# Fitting a nanobody to a helix and strand surface of acylphosphatase

A surface that mixes exposed hydrocarbon with charged and polar groups poses a chemical problem: a binder must cover the greasy parts without burying the others unpartnered. The site studied here, on acylphosphatase from Methanolacinia, was such a surface. Every structure and binding effect described below was predicted by computation, and none was measured.

Target sequence: MAMAQDTDASGITEEQTPRLKTIEAYVTGKVQGVGFRACVRRIASQLSITGEVMNLEDGRVCIRASGDDIIIDKFLSSLQECPRAHIRDIDIYEKEPMDYEDFEIVRVY

Starting nanobody: QVQLQESGGGLVQPGGSLRLSCAASGSISDLIFVGWYRQPPGKQREWVATILSSGGTDYADSVKGRFAISRDNAKNTVYLQMNDLKPEDTAVYYCNALSRRGLSWGQGTQVTVSS

Computed backbone of the complex, before any changes:
């Protein structure tokens, strides 16, 4: 019986790490020139979300966010709390997982 | 895209209570969040409360301790229980919801708090 204890775990390993999820969200509304990007960065920092936020030429804001799946949902809901911004729509796309160093406000050229 | 219908608004005296309902056309357990907003007369729309698919809730400071958001997944309905109502709570109340298909808004329901 001693031989059976060590081999028959079927190779199963415990899954310990939360899955890294990366989304790309496009936010439509009164979202430029109202402090929205700074608010997004603050929320991301509080939730340990990494990624980037940028104003687009068409008036939308693009957010790339990486983090735990459940925390990404909280992050999205928290955008509704940003003062002076008026969000009309949020389009969400799941992207290949990407690990950012921090959360940055960036420019699109 | 989910469709939303608010109900339960009305006229109430200060200190009174109302419960608003936000009925969804599909399963609310699939939604990322459901939120309540209000637009007071002549003012911009402001956030009131949010409930996540996980059941987590959050509130604006002005309503903490007086309002409670909840849901009934079997009825695909989110509620806003409003207690100790004040004249400042007078507004059109809207619900919204975020799904994988985008953000949806309801049509609004009027709440009037007047002595």
């Amino acid at each position: 019986m001693a031989m059976a204890q060590d081999t028959d775990a079927s190779g199963i390993t415990e899954e310990q790490t939360p899955r890294l999820k990366t989304i790309e969200a496009y936010v439509t509304g009164k979202v430029q020139g109202v402090g929205f990007r700074a608010c997004v960065r603050r929320i991301a920092s509080q939730l340990s979300i990494t990624g980037e936020v940028m104003n687009l030429e068409d008036g939308r804001v693009c957010i790339r966010a990486s983090g735990d799946d459940i925390i990404i949902d909280k992050f999205l809901s928290s955008l509704q709390e940003c003062p002076r911004a008026h969000i009309r729509d949020i389009d969400i796309y799941e992207k290949e997982p990407m690990d950012y160093e921090d959360f940055e406000i960036v420019r699109v050229y | 895209q989910v469709q939303l219908q608010e109900s339960g608004g009305g006229l109430v005296q200060p200190g009174g209570s109302l419960r608003l309902s936000c009925a969804a056309s599909g399963s609310i357990s699939d939604l990322i969040f459901v939120g309540w907003y209000r637009q007071p007369p002549g003012k911009q729309r402001e956030w009131v409360a949010t409930i996540l698919s996980s059941g987590g809730t959050d509130y604006a400071d002005s309503v903490k301790g007086r309002f409670a958001i909840s849901r009934d997944n079997a009825k695909n309905t989110v509620y806003l229980q409003m207690n100790d109502l004040k004249p400042e709570d007078t507004a059109v109340y809207y619900c919204n919801a975020l799904s994988r298909r985008g953000l949806s808004w309801g049509q609004g329901t009027q709440v009037t708090v007047s002595s």

Numbering is sequential along each chain and follows no antibody scheme. All mutations were in the nanobody, and each variant was built on the best design so far. Initially, CDR1 and CDR2 faced the target's helical stretch from D73 to E81, CDR3 lay along its strand from H86 to I92, and framework residues touched both.

## CDR3 and the CDR2 flank

The predicted effect of N96D and L103M, both in CDR3, was a large reduction in target engagement. N96 had grazed target Q80, while L103 had rested against target D89 and made a backbone hydrogen bond to it. The variant could not be placed reliably on the target, so neither mutation could be singled out, and the starting design was kept.

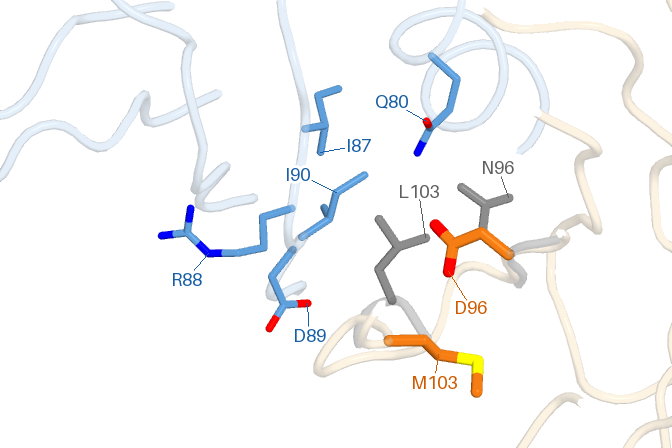
L103M and N96D are laid onto the earlier pose near target Q80 and I87 to I90, with old side chains gray, new ones orange and target residues blue. In every panel, a dashed line is a polar contact in that particular model; the text goes by what most predictions agree on, which may be fewer bonds.

Introducing S53R, L98Y and G102A gave a steep decline in predicted binding. R53 gained a salt bridge to target D73, and A102 only brushed target D89. Whereas L98 had nestled against target L76, I90 and I92, Y98 kept only I90, also hydrogen bonding to its backbone. Binder W105 lost its bond to the target R88 backbone. The new polar contacts may have been a poor exchange for hydrophobic coverage.

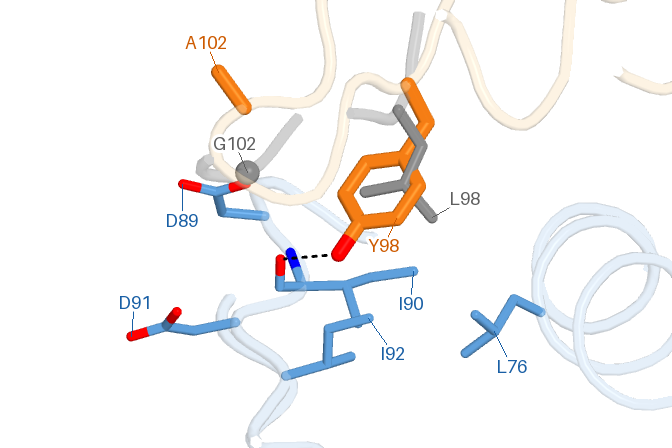
L98Y and G102A are shown with target L76 and D89 to I92.

Had T57Q, D58F and S99D been adopted, the target would have been held more weakly, according to the prediction. Binder positions 57 and 99 made no lasting contact before or after. D58 had formed a salt bridge with target K74 while lying near the like-charged target E81; F58 simply leaned on K74. These contacts did not settle which mutation was responsible.

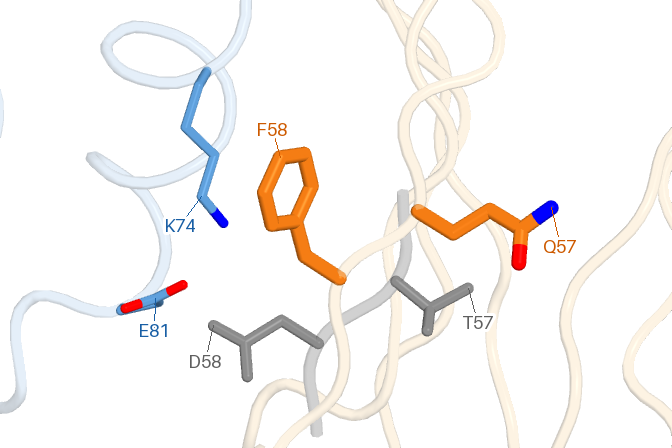
D58F and T57Q are shown with target K74 and E81.

Swapped into the starting design, V34T, D58S and L103Y boosted predicted binding, and all were carried forward. Binder position 34 stayed out of contact. S58 gave up the salt bridge to target K74 but plausibly relieved repulsion from target E81. Y103 kept the backbone bond to target D89, spread across target I87 to I90 and hydrogen bonded to target Q80, as binder T50 now did too. The share due to each mutation was unknown.

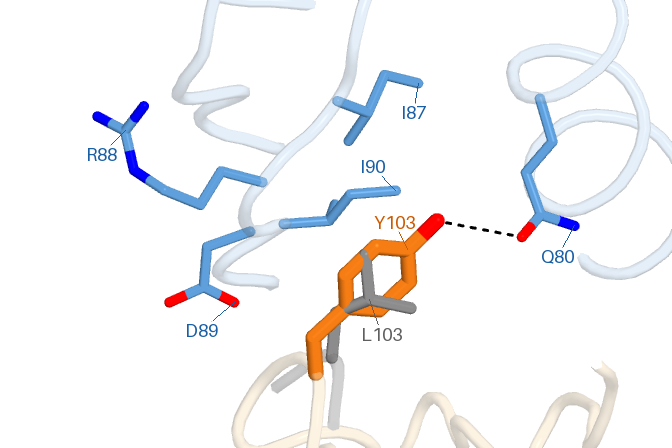
L103Y is shown with target Q80 and I87 to I90.

## CDR3 along the target strand

With R100M and G102S, computed target engagement improved relative to the best design so far, and both were carried forward. R100 had sat near target K21, another positive charge, whereas neutral M100 lay against target I92 and E94. S102 made no persistent contact where glycine had skimmed the strand. Binder Y103 lost its hydrogen bonds to target Q80 and D89, suggesting that these were dispensable.

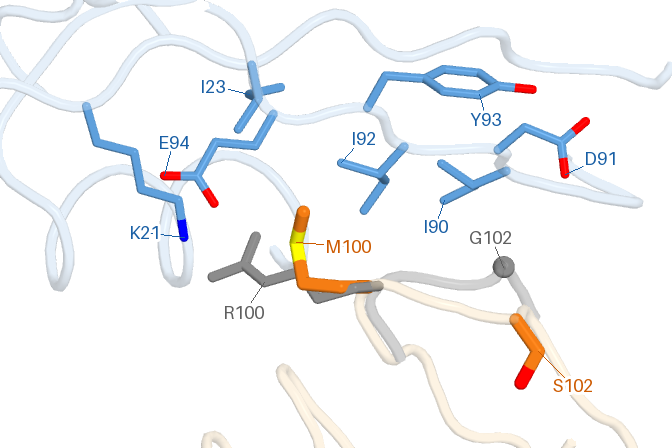
R100M and G102S are shown with target K21, I23 and I90 to E94.

Introducing M100R and Y103L, which restored the starting residues, improved predicted binding and gave a new best design so far. R100 only grazed target I92, and L103 covered less of the strand than tyrosine had. However, backbone-to-backbone hydrogen bonds now joined binder L103 to target I90 and binder R101 to target I92. This strand-like pairing may have outweighed the lost packing, and it cautioned against crediting the earlier gains to M100 or Y103 alone.

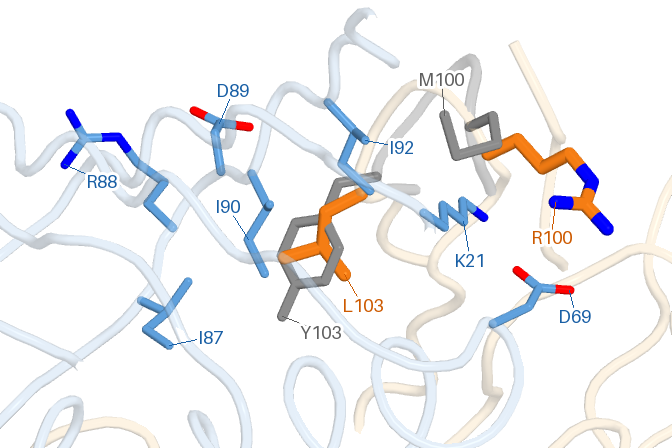
Y103L and M100R are shown with target K21, D69, I87 to I90 and I92.

## The face against the target helix

Had T50Y, R100K and R101D been adopted, the predicted hold on the target would have been far weaker. T50 had hydrogen bonded to target Q80, while R100 had brushed target I92 and R101 had paired with its backbone. No dependable complex emerged. Crowding by tyrosine near target Q80 and the charge reversal in CDR3 were both possible causes.

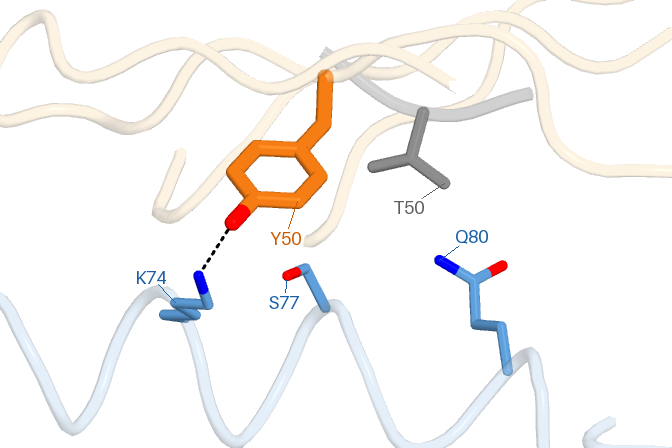
T50Y is shown with target K74, S77 and Q80.

Swapped into the best design so far, I32L and F33L severely impaired modelled binding. In CDR1, I32 had rested on target D73, and F33 had covered target L76, S77 and Q80. The variant's placement was uncertain. Both replacements remained hydrophobic, so side-chain shape probably mattered at one or both positions.

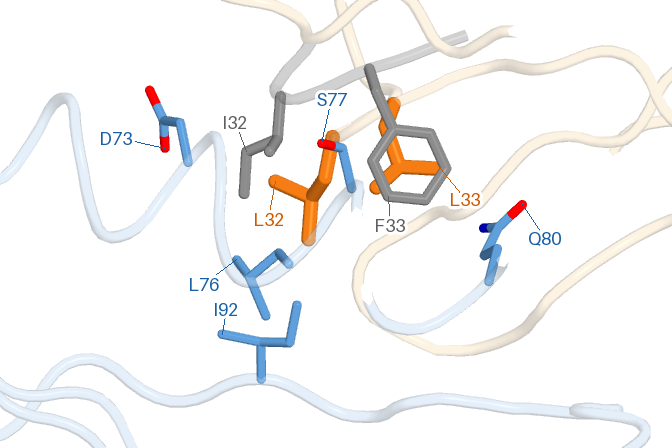
F33L and I32L are shown with target D73, L76, S77, Q80 and I92.

The computed effect of F33W and L52S was greatly reduced engagement. W33 still lay on target S77 and Q80 but exchanged packing against target L76 for a hydrogen bond to its backbone. S52 lost leucine's contact with target K74 and only skimmed target S77. Binder I32 reached target L76 and binder S58 bonded to target E81, apparently without making up the loss.

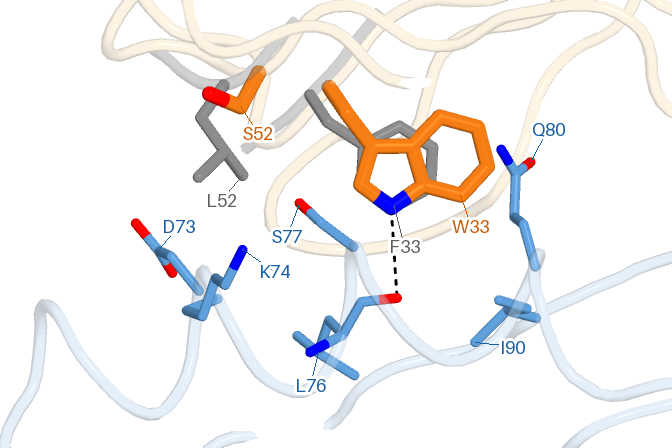
F33W and L52S are shown with target D73, K74, L76, S77, Q80 and I90.

Introducing L52M and N96R brought a sharp decline in expected binding. L52 had lain against target K74, and N96 had by this stage formed a hydrogen bond to target Q80. A long, charged arginine may not have fitted where the short amide did, but there was no trustworthy complex in which to check.

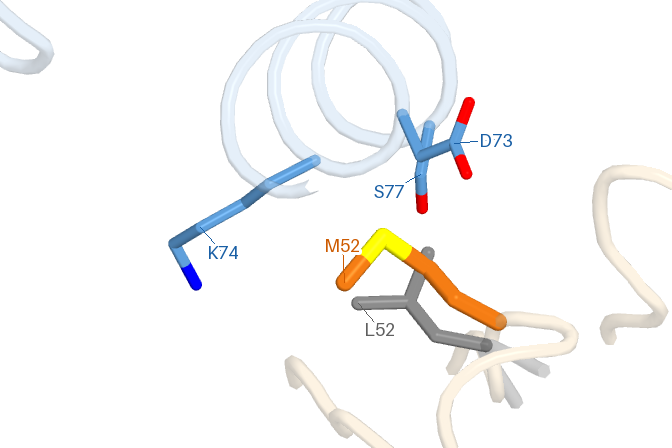
L52M is shown with target D73, K74 and S77.

With L52A and R101N adopted, the target was predicted to be held much more weakly. N101 preserved the backbone pairing with target I92, whereas A52 lost contact with target K74, as serine had. Binder I32 and S58 again picked up target L76 and E81, respectively. The repeated pattern suggested that leucine suited the hydrocarbon stem of the lysine, although a cost from R101N could not be excluded.

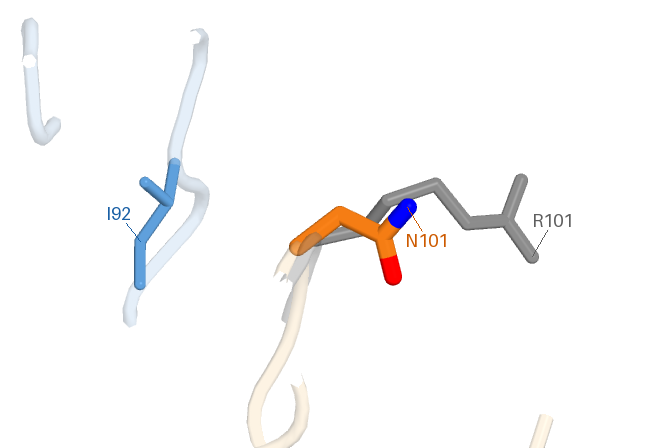
R101N is shown with target I92.

## The hydrophobic patch and its polar rim

Placed in the best design so far, L98V and R101L strongly impaired predicted binding. L98 had bridged target L76, I90 and I92, and R101 had paired with the I92 backbone. No reliable arrangement was obtained. Valine may have been too short to span the patch, though the loop also lost a charge.

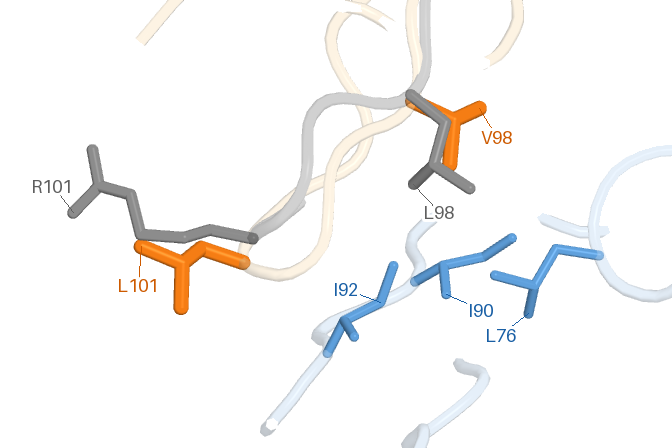
L98V and R101L are laid onto the earlier pose beside target L76, I90 and I92.

With S54D and S99T, modelled engagement fell far below that of the best design so far. D54 lightly touched target K74, where serine had made no stable contact, and T99 grazed target I92 just as S99 had. The contacts did not explain so large a loss.

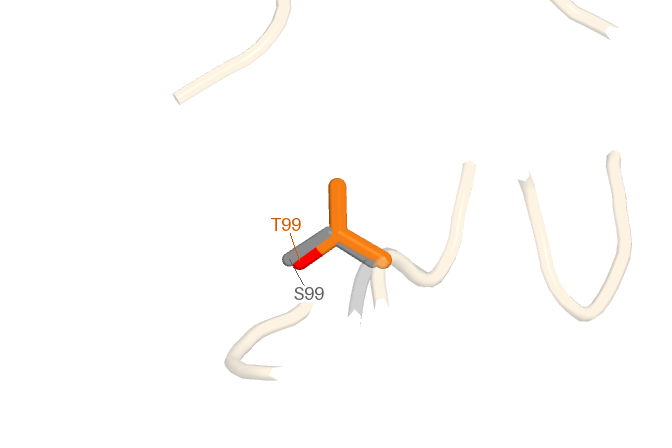
S99T is shown with no target residue near enough to be drawn.

Introducing I32A and S53R produced a decline in computed binding. A32 still touched target D73. R53 turned serine's glancing contact with D73 into a salt bridge but also approached the like-charged target K21. Binder W47 and T50 lost their contacts with target Q80, and binder L98 lost target I92, which together may have outweighed the new bridge.

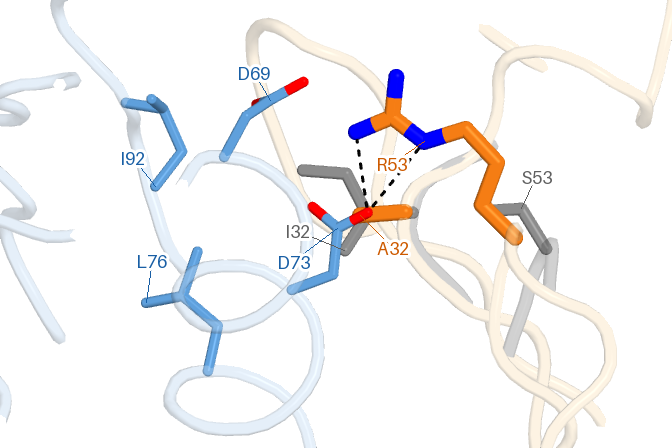
I32A and S53R are shown with target D69, D73, L76 and I92.

Had L98P and S102N been adopted, the expected grip on the target would have been far weaker. The nanobody took up a different pose: P98 met target M54, V106 and R107 instead of L76, I90 and I92, and N102 met target Y109 where serine had skimmed I90 and D91. Proline restricts the backbone and lacks leucine's reach, so it may have undermined the original fit.

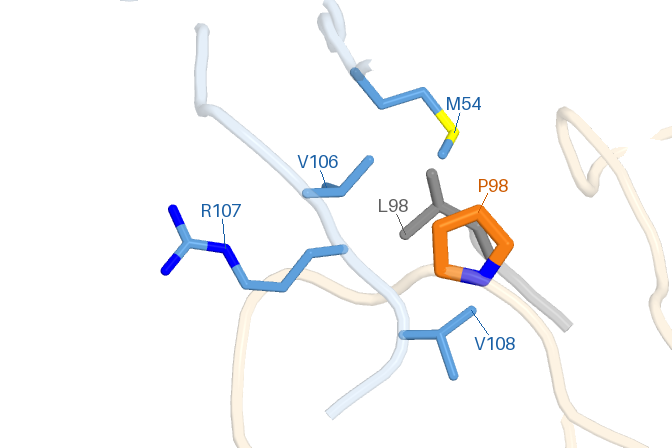
L98P is shown with target M54 and V106 to V108, with the old binder laid onto the new pose.

Swapped into the best design so far, S53F and L98P greatly impaired predicted binding. S53 had just reached target D73, and L98 had covered the hydrophobic patch. This time no credible placement was found. Proline was again a suspect, but a bulky ring beside the acidic rim could also have contributed.

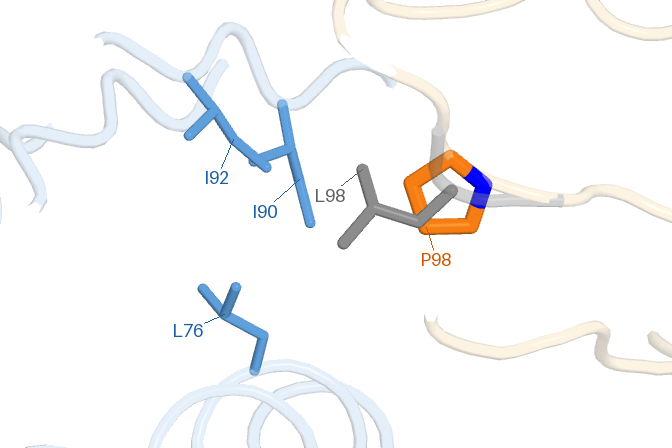
L98P is laid onto the earlier pose beside target L76, I90 and I92.

The predicted effect of L52W and S53N was a large drop in engagement. W52 retained leucine's contact with target K74 and added target S77, while N53 formed a hydrogen bond to target D73, which serine had only brushed. These apparent gains left the outcome unexplained.

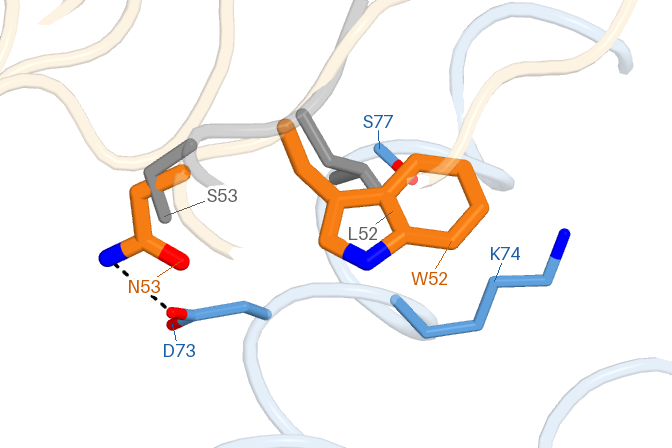
L52W and S53N are shown with target D73, K74 and S77.

Introducing L98Y and S102G led to a steep decline in modelled binding. L98 had spanned target L76, I90 and I92, and S102 had lightly touched target I90 and D91. The variant had no well-defined position on the target. Tyrosine may again have suited the patch poorly, and glycine may have loosened the loop.

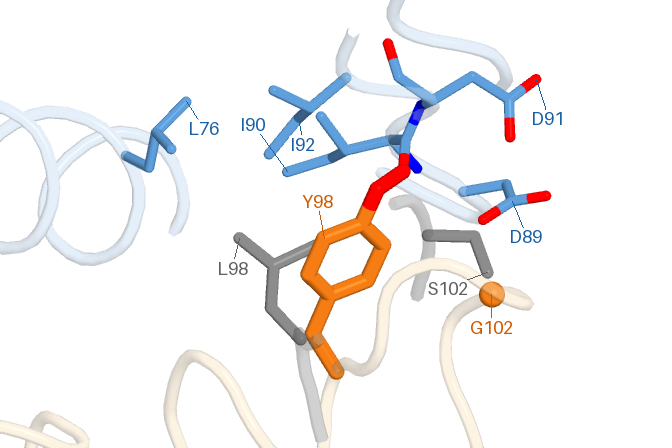
L98Y and S102G are shown with target L76 and D89 to I92.

## The whole interface

The best design overall was the variant produced by M100R and Y103L. It differed from the start only by V34T, D58S and G102S, yet it was predicted to bind far better, with a confidently modelled interface. None of these mutations was tested alone.

Final nanobody: QVQLQESGGGLVQPGGSLRLSCAASGSISDLIFTGWYRQPPGKQREWVATILSSGGTSYADSVKGRFAISRDNAKNTVYLQMNDLKPEDTAVYYCNALSRRSLSWGQGTQVTVSS

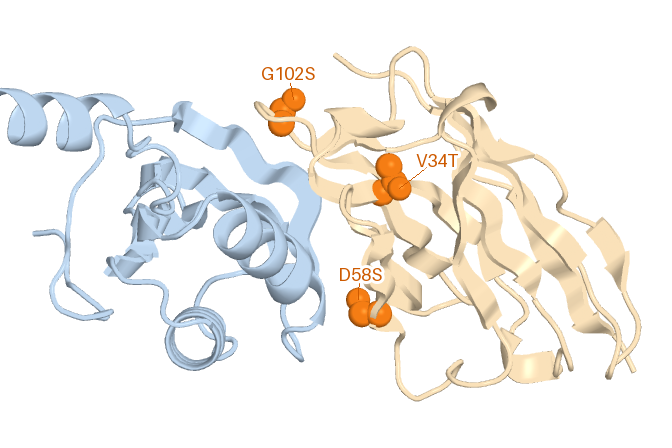
The final complex is shown with the target pale blue, the binder pale orange and the side chains that differ from the start as orange spheres.

The predictions favored closely fitted hydrophobic side chains: binder L98 across target L76, I90 and I92, and binder I32, F33 and L52 along the helix. Target Q80 was met by hydrogen bonds from binder Y37, T50 and N96 and by the ring of binder W47. Along the strand, the backbones of binder R101 and L103 paired with target I92 and I90, while binder W105 bonded to the target R88 backbone and binder Q44 rested on target H86. Small, neutral polar residues at binder positions 34, 58 and 102 accompanied this arrangement and may have supported it indirectly.

The predictions disfavored every variant that replaced binder F33, L52 or L98, enlarged binder T50 or S53, or put a charge at binder N96, although each of these mutations came with others. Added salt bridges and hydrogen bonds to target D73 did not rescue a variant. Overall, the predictions favored keeping the hydrophobic fit, the neutral partners of target Q80 and the backbone pairing over adding contacts at the rim.